Designing a minibinder against a HIT domain-containing protein

The target is a HIT domain-containing protein from Katanobacteria.

Target sequence: MGDSDCLFCDIVRDKKAASRVLETKEFIVIENKYPKAPVHLLVVDKTHREKSDTMAGVYQSENYWDKLFYAVSQAVIKLNLDKIGYKVVINESKYYHYGHEHIHVIGGEIGGVESNEVRL

Starting binder: GEELRRRIELEVREKVDPETGRTFTRIKARVFEDGRVREVPLNLYREGDSYEIEFKGEPPTTVVPTSPPEVAAQLFALARAQ

Backbone model:
Amino acid sequence: MGDSDCLFCDIVRDKKAASRVLETKEFIVIENKYPKAPVHLLVVDKTHREKSDTMAGVYQSENYWDKLFYAVSQAVIKLNLDKIGYKVVINESKYYHYGHEHIHVIGGEIGGVESNEVRL
Amino acid sequence: GEELRRRIELEVREKVDPETGRTFTRIKARVFEDGRVREVPLNLYREGDSYEIEFKGEPPTTVVPTSPPEVAAQLFALARAQ
């Protein structure tokens, strides 16, 4: 139950390998193993928090999204994405994955970042 | 059963105003839900140690010291609540 049944928990606890870009107190930033753009990062909650709760505002008193976007900003600075543009994509997942909160940061040399054709 | 996914995209780009040469940040929130898309664009202009936020069709307002990522977080919160 819990951590052992979740891909992202395994990554956070180093039970599964991932390329780490940076880490804050609350989040890790990793490279997506199957990138859809020249820069494709995942910002992953170190705690298994469900998207159903985060999207509903359950953690708002903890400044949850401010902390998540802080991690995004650190990645943007480190990779100079502010100079070329980037997109932050937040999906609600309901069917085939643990709802462990994570989001995408997409940037770089990308004709497709402006397109809804990028599947995530 | 299949349910529609909700997706929120925040696109952030640096722009240069062609008339003034001033650099500003364009942030665009898109919410995809039920086959529809809503879009809320804004511009951020740096003024010394603070930013001015300009929503489409409204005059710019000066905000407390903040940064493009912090504004993106606020815009995401607004987009999510709708």

All structures and effects described here come from computational prediction, not from measurement.

Q: What do the binder replacements Arg6Lys, Glu14Pro and Glu54Gln do? On the binder's first strand, Arg6 makes backbone hydrogen bonding and a salt bridge with target Glu92, and Glu14 grazes target Asp82. Glu54 has no steady contact.

A: Predicted affinity rises, and all three are kept. Lys6 retains the backbone bonding without the salt bridge. Pro14 packs against target Lys83 and Ile84, and may help by trading an acid near Asp82 for a rigid, nonpolar ring.

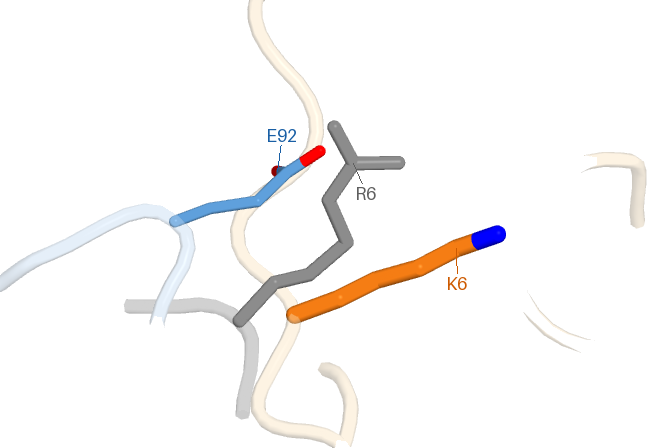
Arg6Lys beside target Glu92, with the old side chain gray, the new one orange and target residues blue. These views use one predicted model apiece and draw its polar contacts as dashes; the description keeps to bonds found in a majority of the models.

Q: How do Val12Ile and Pro41Ile fare? Val12 rests on target Tyr86 and pairs with its backbone, while Pro41 makes no lasting contact.

A: The pair is predicted to be beneficial and joins the best design so far. Ile12 keeps the same contacts, and binder Arg13 gains a hydrogen bond to the backbone of target Ile84. Isoleucine suits a strand and may cover the tyrosine better, though Ile41 could contribute indirectly.

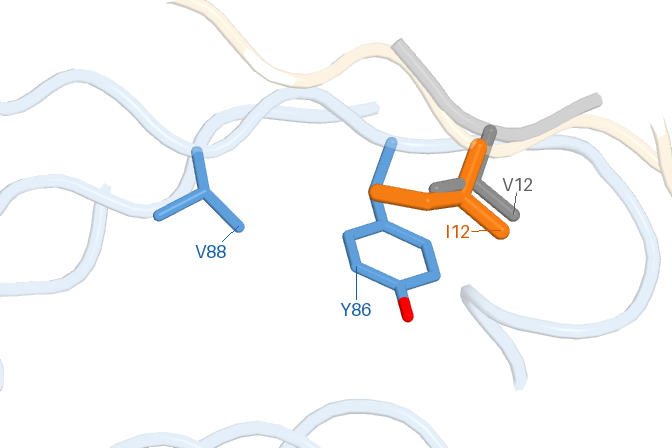
Val12Ile with target Tyr86 and Val88.

Q: What about Arg7His, Glu9Asp and Phe76Tyr? Arg7 lies against target Val89 and Asn91, and Glu9 against Val89 and Lys87, its salt-bridge partner. From the binder's helix, Phe76 reaches target Met55, Trp65, Phe69 and Ile90.

A: This is a far poorer predicted binder, and it is discarded. His7 loses Asn91, Asp9 loses Val89, and Tyr76 loses Met55 and Phe69. The added hydroxyl may fit badly in this hydrophobic patch.

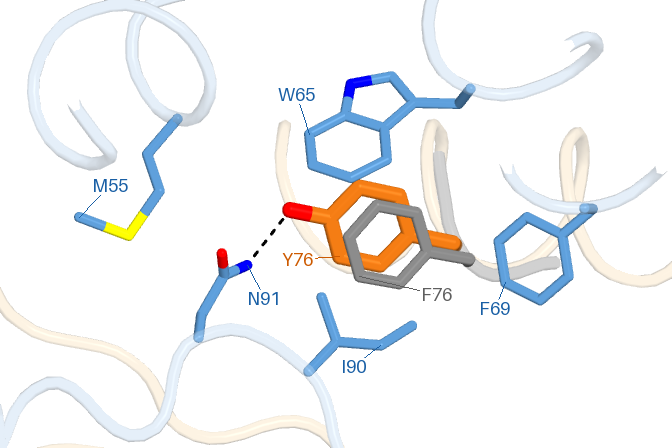
Phe76Tyr among target Met55, Trp65, Phe69 and Ile90.

Q: What follows from Leu4Asp and Glu9Tyr? Leu4, in a loop, only brushes target Asn91, Glu92 and Ser93, while Glu9 has its salt bridge to target Lys87.

A: Predicted affinity falls sharply, so neither stays. Tyr9 still covers target Lys87 and Val89 but cannot pair charges, and Asp4 puts an acid near target Glu92. Either could be costly.

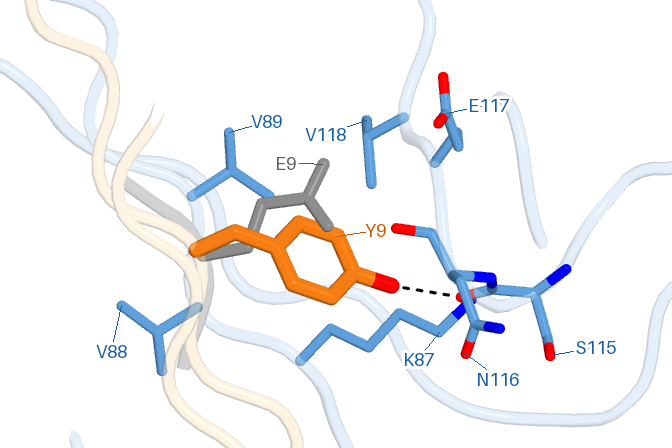
Glu9Tyr with target Lys87 and Val89.

Q: How does the design respond to Leu4Asn, Arg5His and Pro14His? Leu4 is marginal to the interface, Arg5 bonds to target Glu92 by backbone and charge, and Pro14 sits on target Lys83 and Ile84.

A: The round is predicted to be deleterious and is set aside. Asn4 remains marginal, His5 moves to target Lys94, and His14 merely skims target Asp82. Losing the proline's packing is a plausible cause.

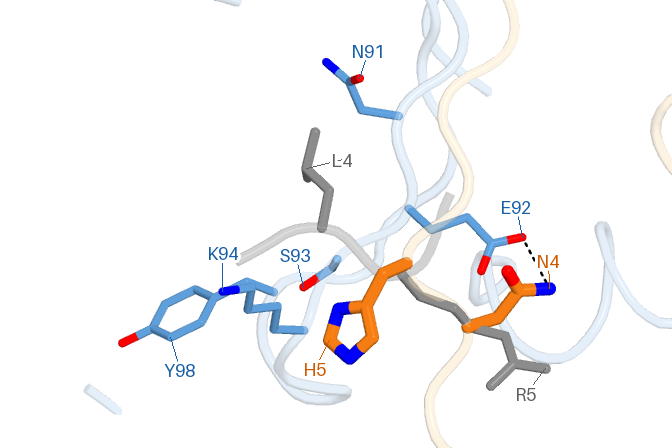
Arg5His and Leu4Asn near target Glu92 and Lys94.

Q: What happens with Arg5Glu, Glu11Asp and Glu70Arg? Arg5 is salt-bridged to target Glu92, Glu11 lightly touches target Tyr86, Lys87 and Glu114, and Glu70 has no stable partner.

A: The result is a better predicted binder and becomes the best design so far. Glu5 settles on target Ser93, so the old salt bridge appears dispensable. Asp11 packs on target Lys87 as Glu9 leaves it, Arg70 grazes target Asp66, and binder Ala73 gains target Trp65. Complementary charges at positions 11 and 70 may explain the gain.

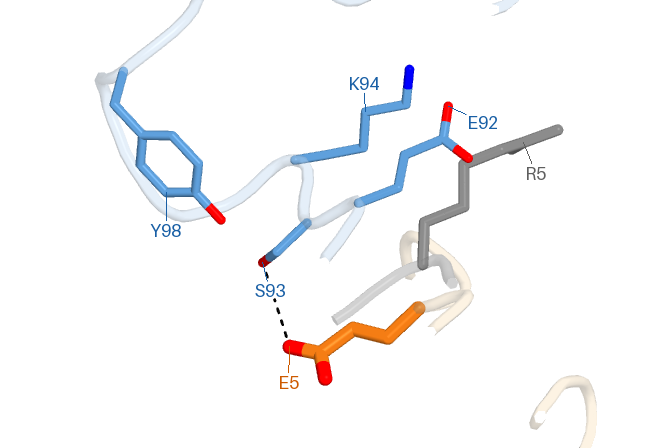
Arg5Glu near target Glu92, Ser93 and Lys94.

Q: What do Glu3Trp, Arg7Phe and Asp11Leu bring? Glu3 contacts target Tyr95, Arg7 target Val89 and Asn91, and Asp11 target Lys87.

A: Predicted affinity falls, and the set is dropped. Phe7 adds target Arg119, but Trp3 gives up Tyr95 and Leu11 turns to target Val113. Removing the acid beside Lys87 may matter, although binder Glu9 returns to that lysine.

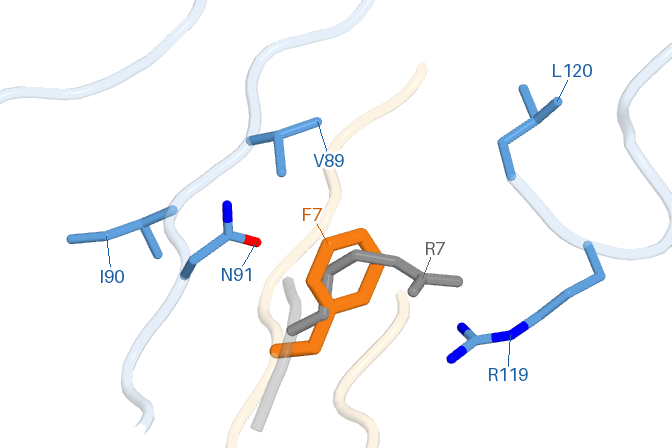
Arg7Phe with target Val89, Asn91 and Arg119.

Q: What is the effect of Lys6Met and Pro14Thr? Lys6 pairs with the backbone of target Glu92, and Pro14 leans on target Lys83 and Ile84.

A: They are predicted to be strongly deleterious and are not retained. Met6 preserves the backbone pairing but removes a positive charge near Glu92. Thr14 bonds to the backbone of target Asp82 and abandons the proline's partners, again suggesting that the ring is useful.

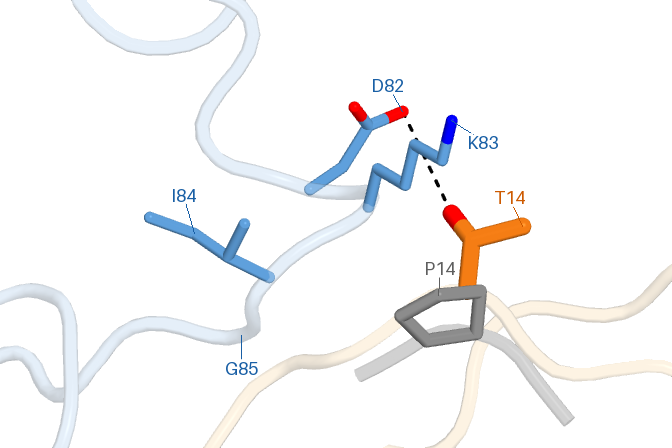
Pro14Thr beside target Asp82, Lys83 and Ile84.

Q: Where do Glu5Leu and Arg80Asp lead? Glu5 touches target Ser93. On the helix, Arg80 lies against target Met55 and Trp65 and hydrogen-bonds to the Met55 backbone.

A: The variant is a poorer predicted binder and is left behind. Leu5 gains target Glu92 and Lys94, but Asp80 keeps only its packing on Met55. Aspartate is short and cannot donate a hydrogen bond to a backbone carbonyl, which may outweigh the gains.

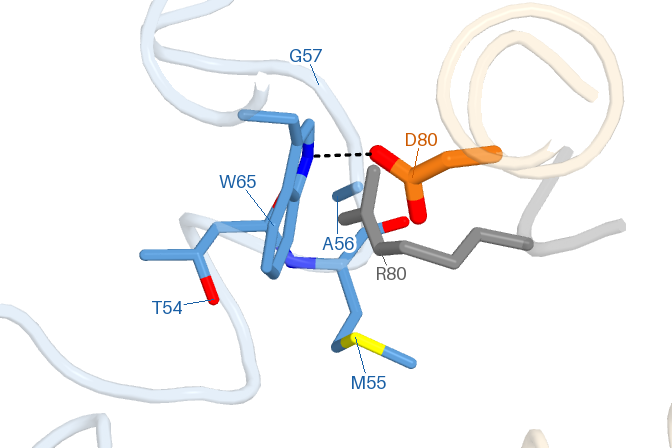
Arg80Asp near target Met55 and Trp65.

Q: What comes of Ile8Ala, Glu9Lys and Ala73Ile? Ile8 pairs with the backbone of target Ile90, Glu9 rests on target Val89, and Ala73 nestles against target Trp65, Asp66 and Phe69.

A: Predicted affinity drops steeply, and all are rejected. No reliable binding arrangement emerges, so contacts cannot explain the loss. Alanine may weaken the strand, lysine may repel target Lys87, and isoleucine may crowd the helix interface.

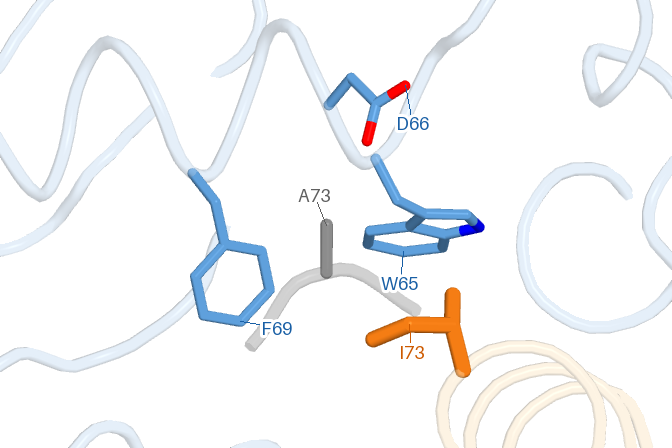
Ala73Ile, laid onto the earlier design's pose, with target Trp65, Asp66 and Phe69.

Q: What do Gly1Ala, Glu5Ser and Leu10Glu do? Gly1 brushes target Tyr95, and Glu5 meets target Ser93. Leu10 packs against target Phe69 and pairs with the backbone of Val88.

A: This much poorer predicted binder is discarded. It docks differently, with none of the new residues in steady contact. The likeliest reason is that Glu10 brings a charge to a hydrophobic site.

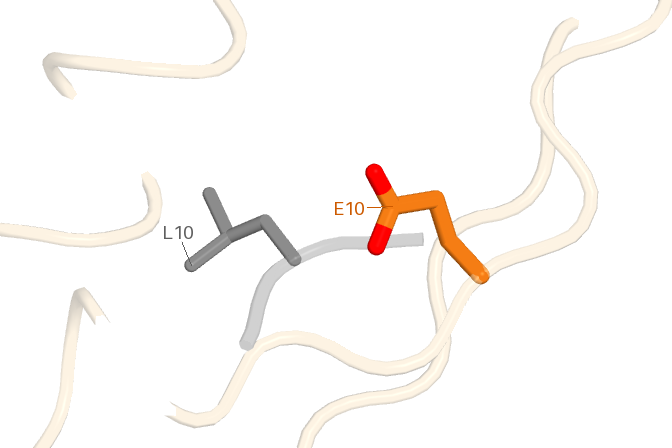
Leu10Glu, with the old binder laid onto the new pose and no target residue near enough to draw.

Q: How about Leu4Ile, Arg70Lys and Ala73Val? Leu4 and Arg70 just reach target Glu92 and Asp66, respectively, and Ala73 contacts target Trp65, Asp66 and Phe69.

A: The round is predicted to be neutral, and the best design so far stands. Ile4 stays peripheral, Lys70 loses touch, and Val73 keeps only Phe69. These modest changes in size appear tolerable together.

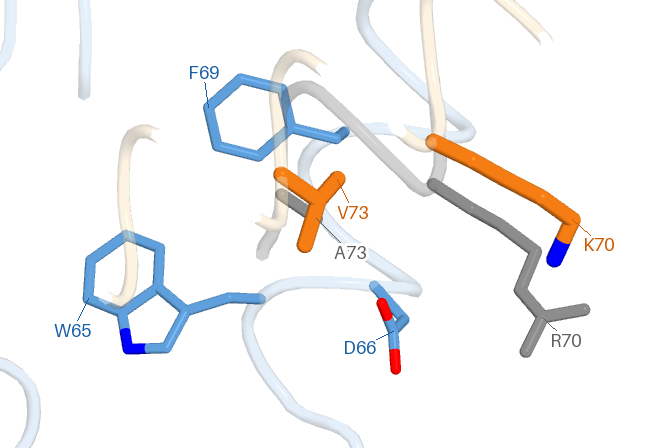
Ala73Val and Arg70Lys near target Trp65, Asp66 and Phe69.

Q: What results from Glu2Met, Ile8Trp and Ala72Asn? Glu2 has no regular partner, Ile8 bonds to the backbone of target Ile90, and Ala72 sits against target Phe69.

A: Predicted affinity declines, and none is kept. Trp8 adds packing on Ile90 and a hydrogen bond to target Glu92, but binder Asp11 and Arg80 lose target Lys87 and Trp65, respectively. Tryptophan's bulk may disturb the fit, or polar Asn72 may be ill suited to Phe69, which it still touches.

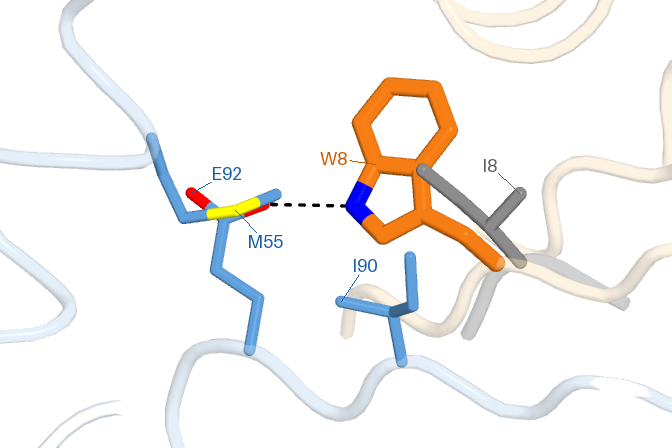
Ile8Trp with target Met55, Ile90 and Glu92.

Q: How do Ile8Leu, Pro69Val and Ala73Leu fare? Ile8 is paired with target Ile90, binder Pro69 touches target Ser73, and binder Ala73 meets target Trp65, Asp66 and Phe69.

A: The combination is predicted to be deleterious and is dropped. The new residues keep those contacts and Val69 adds target Phe69, which binder Ala72 loses. Larger side chains may displace the helix, but the contacts give no clear explanation.

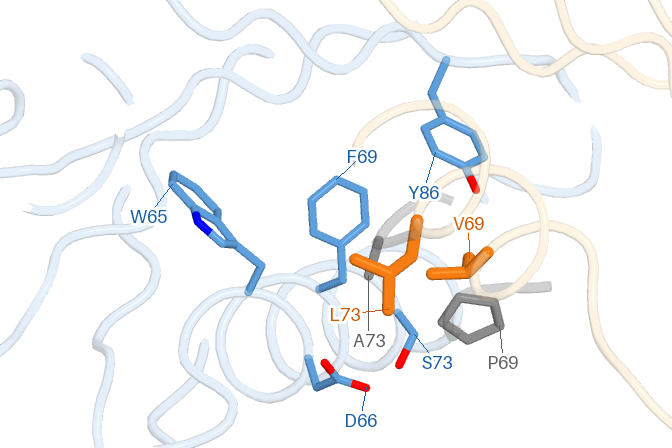
Ala73Leu and Pro69Val with target Trp65, Asp66, Phe69 and Ser73.

Q: What happens with Arg7Thr, Leu10Tyr and Asp11Gln? Arg7 covers target Val89 and Asn91, Leu10 contacts target Phe69 and Val88, and Asp11 adjoins target Lys87.

A: Predicted affinity falls a long way, so these go no further. Thr7 and Gln11 hydrogen-bond to target Asn91 and Val113, respectively, but Thr7 leaves Val89. Tyr10 stays on target Phe69 while binder Phe76 loses it, suggesting that the larger ring crowds the hydrophobic core.

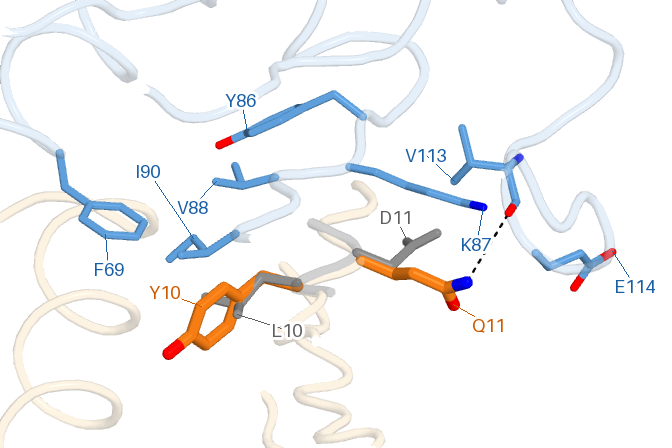
Leu10Tyr and Asp11Gln near target Phe69, Lys87, Val88 and Val113.

Q: What do Arg7Phe, Ala72Val and Arg80Trp change? Arg7 lies on target Val89 and Asn91, Ala72 on target Phe69, and Arg80 on target Trp65 and Met55, with a hydrogen bond to the latter's backbone.

A: Predicted affinity is about level, and they are not adopted. The binder shifts, with Phe7 retaining Asn91 and Val72 retaining Phe69. Trp80 trades Trp65 for target Glu92 and preserves the bond to Met55, probably because it too is a large hydrogen-bond donor.

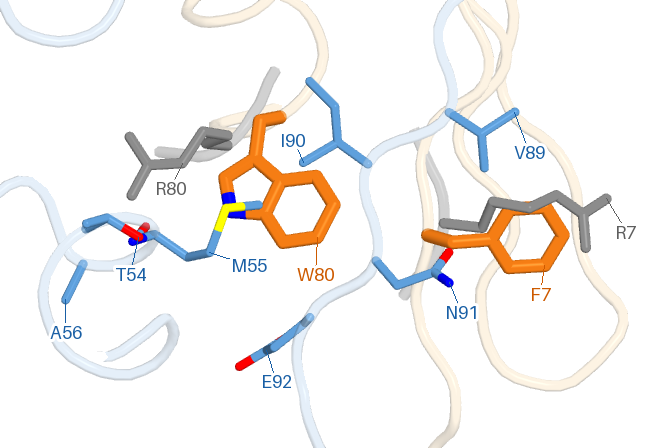
Arg80Trp and Arg7Phe with target Met55, Val89, Asn91 and Glu92.

Q: What follows from Ile12Lys, Lys15Gln and Arg80Ile? Ile12 packs and pairs with target Tyr86, Lys15 has no steady contact, and Arg80 engages target Met55 and Trp65.

A: They are predicted to be highly deleterious and are rejected. The complex is too uncertain to assign contacts. Lys12 puts a charge where nonpolar residues have served, and Ile80 has no side-chain donor for Met55, so either may be responsible.

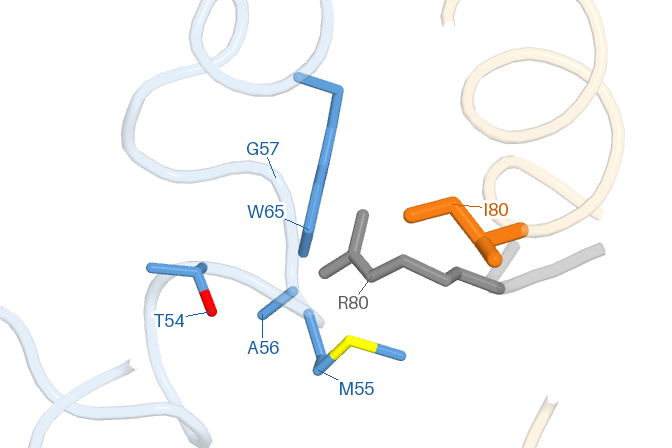
Arg80Ile near target Met55 and Trp65.

The best design overall comes from the sixth round and carries Arg5Glu, Arg6Lys, Glu11Asp, Val12Ile, Glu14Pro, Pro41Ile, Glu54Gln and Glu70Arg. It is a far better predicted binder than the start, with a confidently modelled interface.

Final binder: GEELEKRIELDIRPKVDPETGRTFTRIKARVFEDGRVREVILNLYREGDSYEIQFKGEPPTTVVPTSPPRVAAQLFALARAQ

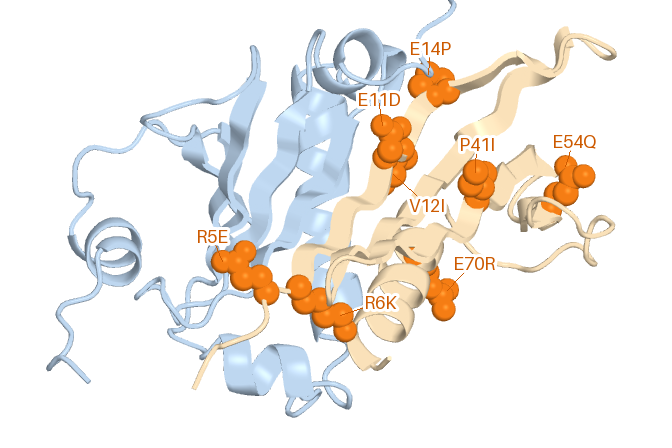
The final complex, with the target pale blue, the binder pale orange and side chains that differ from the start as orange spheres.

Because replacements always came in groups, single-position preferences are inferences. The predictions favor a binder strand whose positions 6, 8, 10 and 12 pair with the backbone of target Glu92, Ile90, Val88 and Tyr86. They favor isoleucine at 8 and 12, leucine at 10, proline at 14 against target Lys83 and Ile84, and acids at 9 and 11 near target Lys87.

On the binder's helix, they favor phenylalanine at 76 against target Trp65, Phe69 and Ile90, small nonpolar residues at 72 and 73, and a large donor such as arginine at 80 for the backbone of target Met55. They argue against charges at 10 or 12, extra bulk or polar groups in the hydrophobic core, and new contacts gained at the expense of that core's fit.